Mutating a minibinder against a Sphingomonas MarR-type protein

The target is an HTH marR-type domain-containing protein from an unclassified Sphingomonas.

Target sequence: MDATATEMIDVLVRLPRATVLQFVGTARPDPVDPAARRLEQASAMLAGRRARGAAFAGLRFVEPAWDMILALYVATAEGQRTNVLKLCAASGASTTTALRLIENFEARGYVERRPDPTDARSILIVMLPTLANALDGWLDSFGRGALPDLG

Starting binder sequence: SGRYEALKNETYKIMFAFFLTILSGDTEEAAQIVYKEKARKFMKKEGVSYEELKELQREVILEALPGAPPENIEGFILVFNMLVDMIEKEDQ

Co-folded model of the target and the binder:
Amino acid sequence: MDATATEMIDVLVRLPRATVLQFVGTARPDPVDPAARRLEQASAMLAGRRARGAAFAGLRFVEPAWDMILALYVATAEGQRTNVLKLCAASGASTTTALRLIENFEARGYVERRPDPTDARSILIVMLPTLANALDGWLDSFGRGALPDLG
Amino acid sequence: SGRYEALKNETYKIMFAFFLTILSGDTEEAAQIVYKEKARKFMKKEGVSYEELKELQREVILEALPGAPPENIEGFILVFNMLVDMIEKEDQ
């Protein structure tokens, strides 16, 4: 039996990168709302990282700072508050590692801790303009610009 | 015009997520997973059939790529038709 006669392969069509960039640069659904476009970009990136992490369970540990920052960016854009526990959980790393990363983010002026007015035992992590502006610019370049230095 | 336009906007977001996953340096397999998850959720929520999703995608492509060469338009349509076909085959 000829194995090549019964084998199937999955193939995607090759597309010109410039045309793909034209498509993703379209101002749909809202041409004057760059914040919505950035949110969709950040959400897609986070989803792709989660999909890769599910396929290769041990590999997420190499980029916990990036996972934390993307999760914080998305939550902030969606009007959701992020406490220390939620941000540590987003890292996929140990709590000790995640807390050290938060200290590094603070030291760089990327985030700040604020008391949670609704829960005295909870500390909120707020994204500061230095980080927000860097991420906005990076998302606007579709990841071609310099990445923020996360430590 | 309102509901149909909202369906096109959601369709664009699904297609956008697929391409952005690839442009961010992830694998084609990761991009397919992202697309399929979003597409299935959308079709169930809105009651959109496989054929309706293909038509929405075609219209979004034509509107997003004015002036693109016909072979580029056909390539975009083919990719997203194939992704919908994969979902349909998996659902059988």

Every structure and outcome here comes from computational prediction, and none has been confirmed by experiment.

Q: Does F18E leave the binder binding better or worse than its parent, the starting design?

A: Worse, by prediction. F18, in the binder's first helix, only grazes target L12, and with glutamate there the complex cannot be modelled reliably. So slight a contact hardly explains the loss, though a charge may be poorly tolerated in a hydrophobic spot. The parent stays.

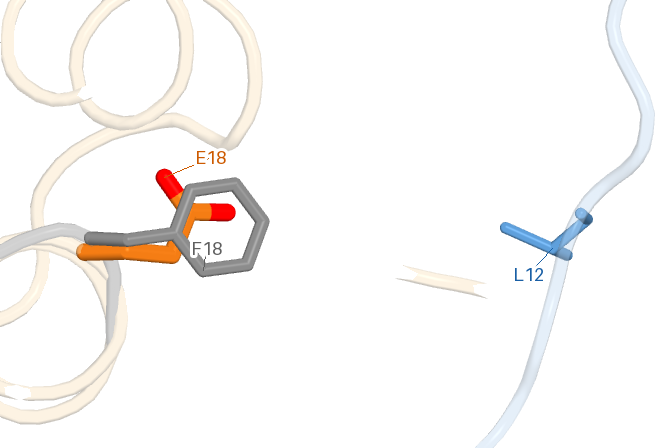
F18E beside target L12, with the old side chain gray, the new one orange and the target's residues blue. Dashes in these pictures mark polar contacts in a single prediction; some don't hold up in repeat predictions, and the text doesn't count them.

Q: Does L23Q+F76Q improve binding, or is it a liability?

A: It's a large predicted liability. In the parent, L23 in helix 1 rests against target V20, L21 and V24, while F76 in helix 4 covers target L15, T19, V20 and F23. The variant has no dependable placement on the target. Polar amides probably suit this greasy surface poorly, but the blame cannot be divided between them. Both are dropped.

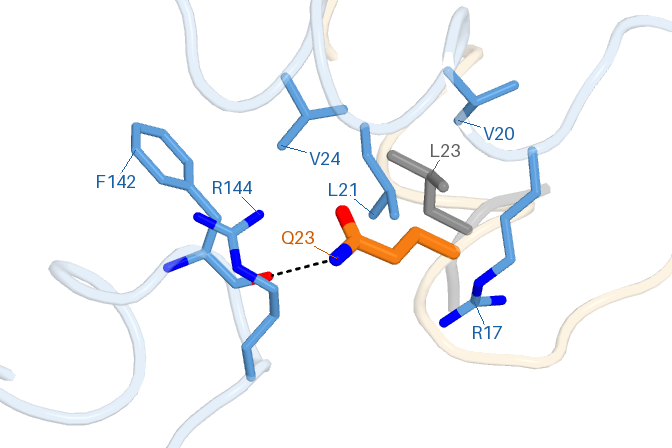
L23Q with target R17, V20, L21 and V24.

Q: How does F16Q stack up against the parent?

A: Roughly level in predicted binding. F16, in helix 1, lies against target V24, E40 and Q41. Glutamine keeps the V24 contact and hydrogen bonds to that residue's backbone, but gives up E40 and Q41, and binder K13 also leaves E40. This partly polar site seems not to need a ring. The parent is kept.

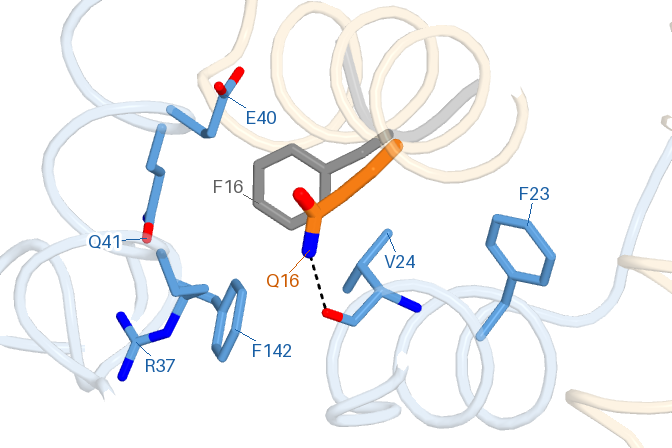
F16Q with target V24, E40 and Q41.

Q: Is binding better or worse with A64E+N72I?

A: It is computed to be worse. Binder A64, in helix 3, nestles against target F23 and T26, with a backbone hydrogen bond to T26. N72, in helix 4, touches target P16 and hydrogen bonds to T19. The variant's position is uncertain. Glutamate may crowd the alanine's niche, and isoleucine's side chain cannot hydrogen bond, so either could be responsible. Neither is kept.

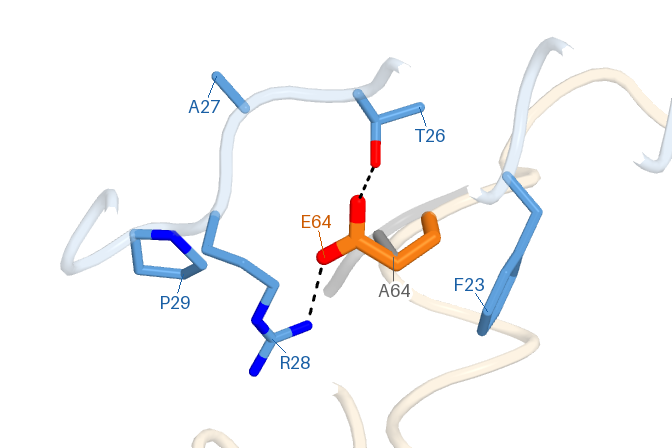
A64E with target F23, T26 and R28.

Q: Is I33R+V34E an improvement or a liability?

A: A liability, according to the prediction. These helix 2 residues meet target alanines, I33 at A51 and V34 at A47. With both replaced, no trustworthy binding arrangement emerges. Alanine side chains offer a charge nothing to pair with, which may explain the joint result. The parent stands.

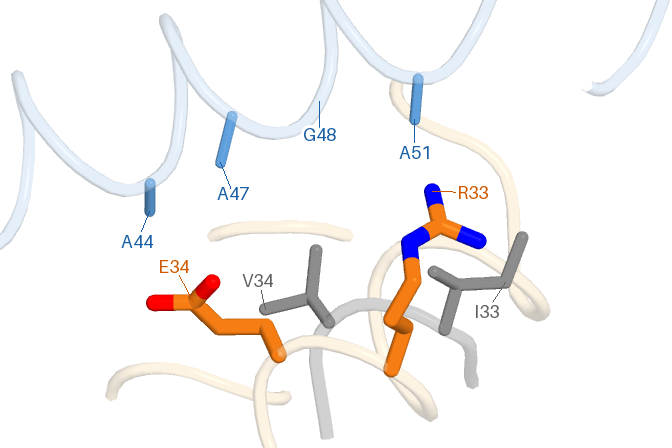
V34E+I33R with target A44, A47, G48 and A51.

Q: Where does S24W+G75L stand against the parent?

A: About level, as modelled. In helix 1, S24 only brushes target M45, whereas tryptophan lies against M45 and W138. In helix 4, leucine at 75 remains as loosely engaged as glycine, skimming target V13 through P16. Meanwhile binder Y12 loses its hydrogen bond to the target T26 backbone, and binder L78 leaves target V13. Gains and losses may cancel, and the pair is not adopted.

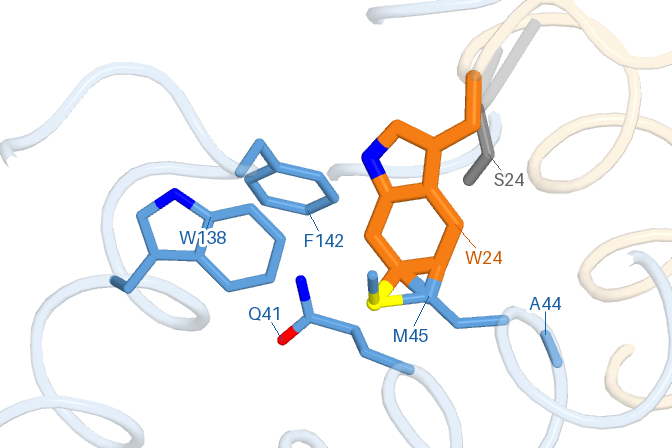
S24W with target M45, W138 and F142.

Q: Does F16K+F76V leave binding better or worse than the parent's?

A: Better, by prediction. Binder K16 keeps the contact with target V24 and forms a salt bridge with E40. The smaller V76 retains only target L15 from the patch that phenylalanine covered.

Elsewhere, binder L20 reaches target E40, T21 hydrogen bonds to the target A44 backbone, and L23 meets target R17, while binder Y12 and K13 shed some contacts. The salt bridge is a plausible contributor, but neither mutation is tested alone. This variant becomes the parent.

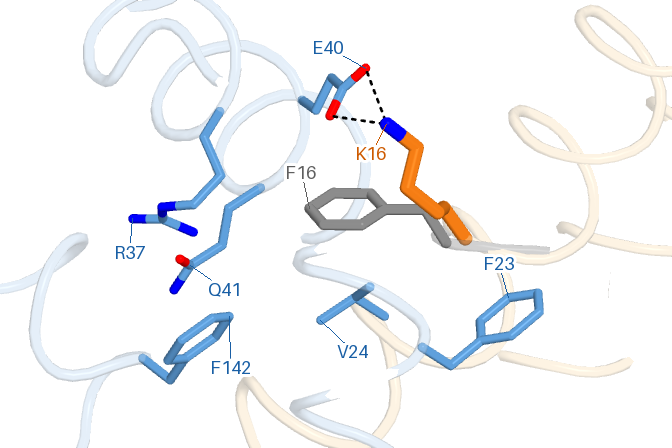
F16K with target V24, E40 and Q41.

Q: Does N72D+L78K help binding or hurt it?

A: Neither; it's predicted to be neutral. In helix 4, aspartate preserves asparagine's contacts with target P16 and T19, including the T19 hydrogen bond. Lysine still touches target V13, presumably through its hydrocarbon stem, although binder M82 loses target V11. Both new side chains seem able to do the old jobs. The parent is unchanged.

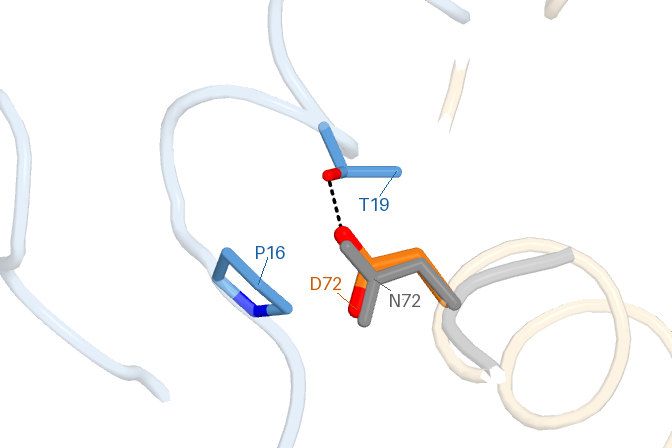
N72D with target P16 and T19.

Q: How does E5D compare with the parent?

A: Their expected binding is roughly level. E5, early in helix 1, forms a salt bridge with target R28, and the shorter aspartate holds no lasting contact with the target. That bridge appears dispensable, perhaps because binder N9 and E63 also engage R28. E5 stays.

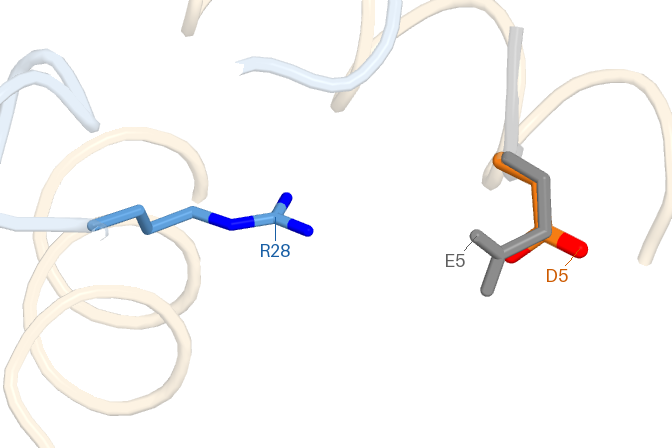
E5D with target R28.

Q: Is the binder better or worse off with L23F+G75A?

A: Worse off in predicted binding. Binder L23 sits among target R17, V20, L21, V24 and F142, and phenylalanine keeps all but V24. A75, like glycine, only skims target V13 and L15.

Binder F18 and I22 gain target V11, but L20 loses target V24, T21 loses its hydrogen bond to target A44, and V79 leaves target V13. The bulkier ring may shift helix 1, though the alanine cannot be ruled out. Both are discarded.

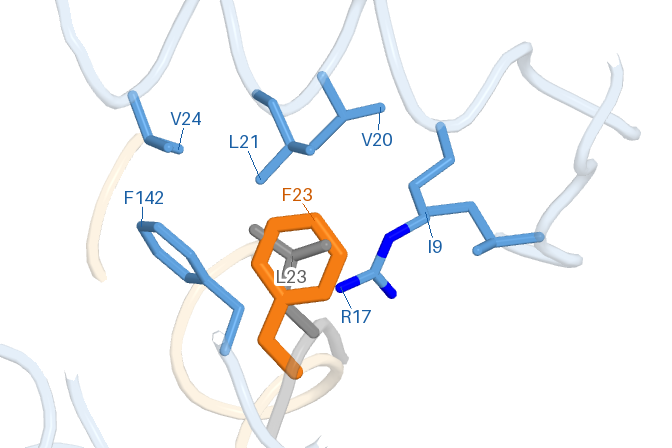
L23F with target R17, V20, L21, V24 and F142.

Q: Does T21I improve binding, or is it a liability?

A: It improves predicted binding. Threonine's hydrogen bond from helix 1 to the target A44 backbone gives way to isoleucine lying against A44 and G48. Neighboring binder L20 gains contact with A44 and a backbone hydrogen bond to target Q41, while binder D26 leaves G48.

Alanine and glycine leave a shallow surface on the target helix, and covering it with a branched hydrocarbon seems worth more than the lost hydrogen bond. T21I joins the parent.

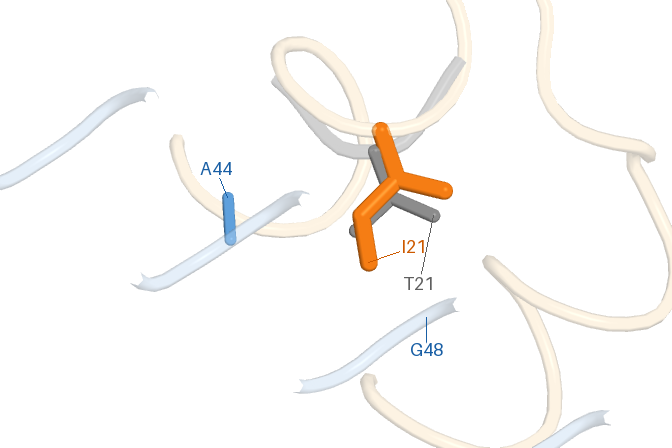
T21I with target A44 and G48.

Q: How does L20F+L65Y stack up against the parent?

A: Ahead of it, as computed. Binder F20 meets the same target residues as leucine, V24, E40, Q41, A44 and F142, without the backbone hydrogen bond to Q41. In the loop after helix 3, Y65 keeps leucine's contacts with target T19, Q22 and F23 and adds a hydrogen bond to the T19 backbone.

Binder A64 gains a backbone hydrogen bond to target Q22 as P66 loses one, and binder L23 and A30 lose target V24 and R52, respectively. Fuller packing or the tyrosine's bond could account for the gain. Both mutations are carried forward.

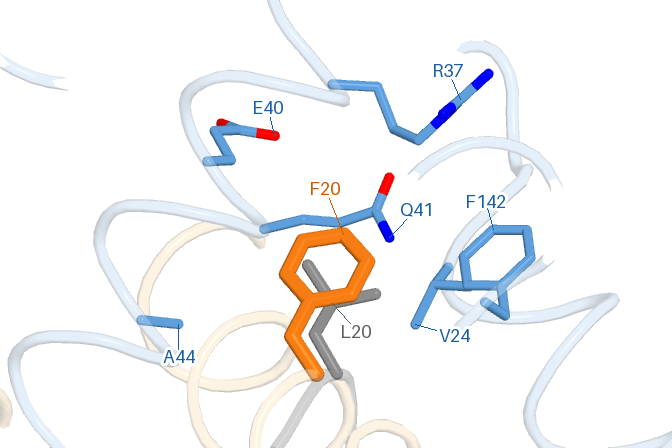
L20F with target V24, E40, Q41, A44 and F142.

Q: With F20Y, does the binder hold the target more or less tightly than the parent does?

A: Neither; predicted binding looks about equal. Tyrosine touches the same target residues, V24, E40, Q41, A44 and F142. The site apparently has room for a hydroxyl but gives it no new hydrogen bond. The parent keeps F20.

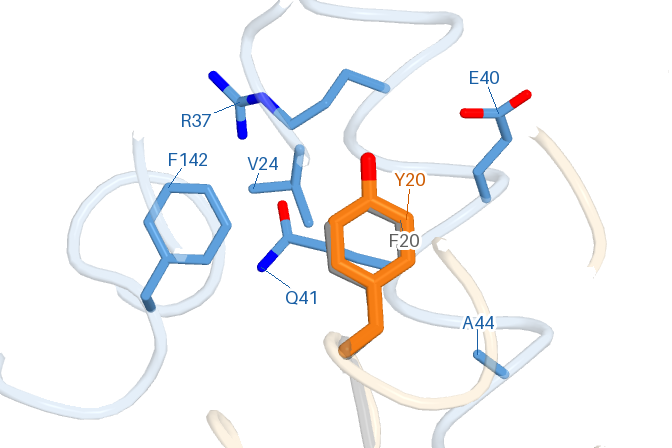
F20Y with target V24, E40, Q41, A44 and F142.

Q: Is F20D a help or a liability?

A: A large liability in the prediction. Aspartate retains only target Q41, abandoning V24, E40, A44 and F142. Binder L23 regains target V24 and binder D26 hydrogen bonds to the target R49 backbone, without making up the difference. Leucine, phenylalanine and tyrosine all span this site, whereas a short acid probably leaves it unfilled and puts negative charge near E40. F20 remains.

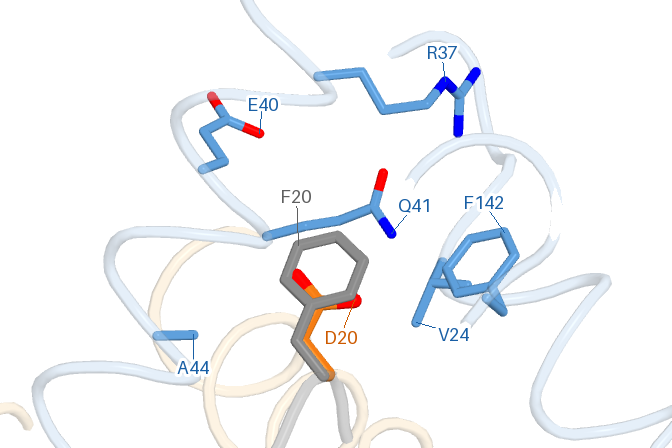
F20D with target V24, E40, Q41, A44 and F142.

Q: Where does Y12W+M15Y stand against the parent?

A: Far behind it in modelled binding. In helix 1, Y12 hydrogen bonds to the backbone of target F23, V24 and T26 and leans on F23 and R28. Tryptophan loses these bonds and touches only T26 and R28.

Y15 meets target F23 as methionine did, but binder F19 and V60 lose that ring, and binder A64 loses its bond to target Q22. The missing hydroxyl and crowding around F23 are both plausible causes. The parent is retained.

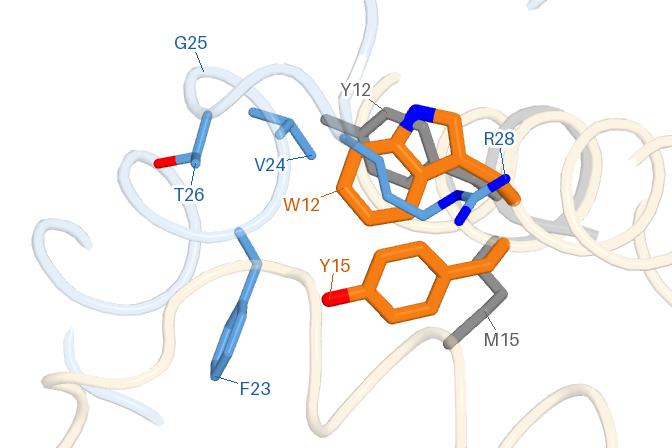
Y12W+M15Y with target F23, V24, T26 and R28.

The best design overall carries F16K+L20F+T21I+L65Y+F76V. It is predicted to bind far better than the start, with a confidently modelled interface.

Final binder sequence: SGRYEALKNETYKIMKAFFFIILSGDTEEAAQIVYKEKARKFMKKEGVSYEELKELQREVILEAYPGAPPENIEGVILVFNMLVDMIEKEDQ

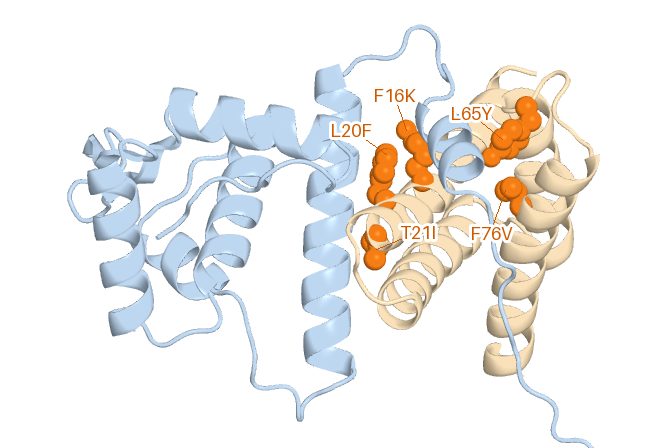
The final complex, with the target pale blue, the binder pale orange and the side chains that differ from the start as orange spheres.

Q: What does this target want from a binder?

A: The predictions favor a largely hydrophobic face on helix 1. Position 20 does well with a large, mostly nonpolar side chain between target V24 and F142, and position 21 with isoleucine over target A44 and G48. The favored design also keeps binder L23 against target V20 and L21, surrounds target F23 with binder Y12, M15, F19, V60, A64 and Y65, and covers target A51 and A47 with binder I33 and V34.

Its polar anchors are binder Y12 and Y65 bonding to the target backbone, and binder K16 pairing with target E40. Binder positions 5, 16 and 78 appear to allow some variety, and valine suffices at 76 alongside K16.

The predictions argue against acids at binder positions 18 and 20. With less certainty, because these were tested in pairs, they also disfavor glutamines at 23 and 76, charges at 33 and 34, larger residues at 12, 15 and 23, and glutamate at 64 with isoleucine at 72.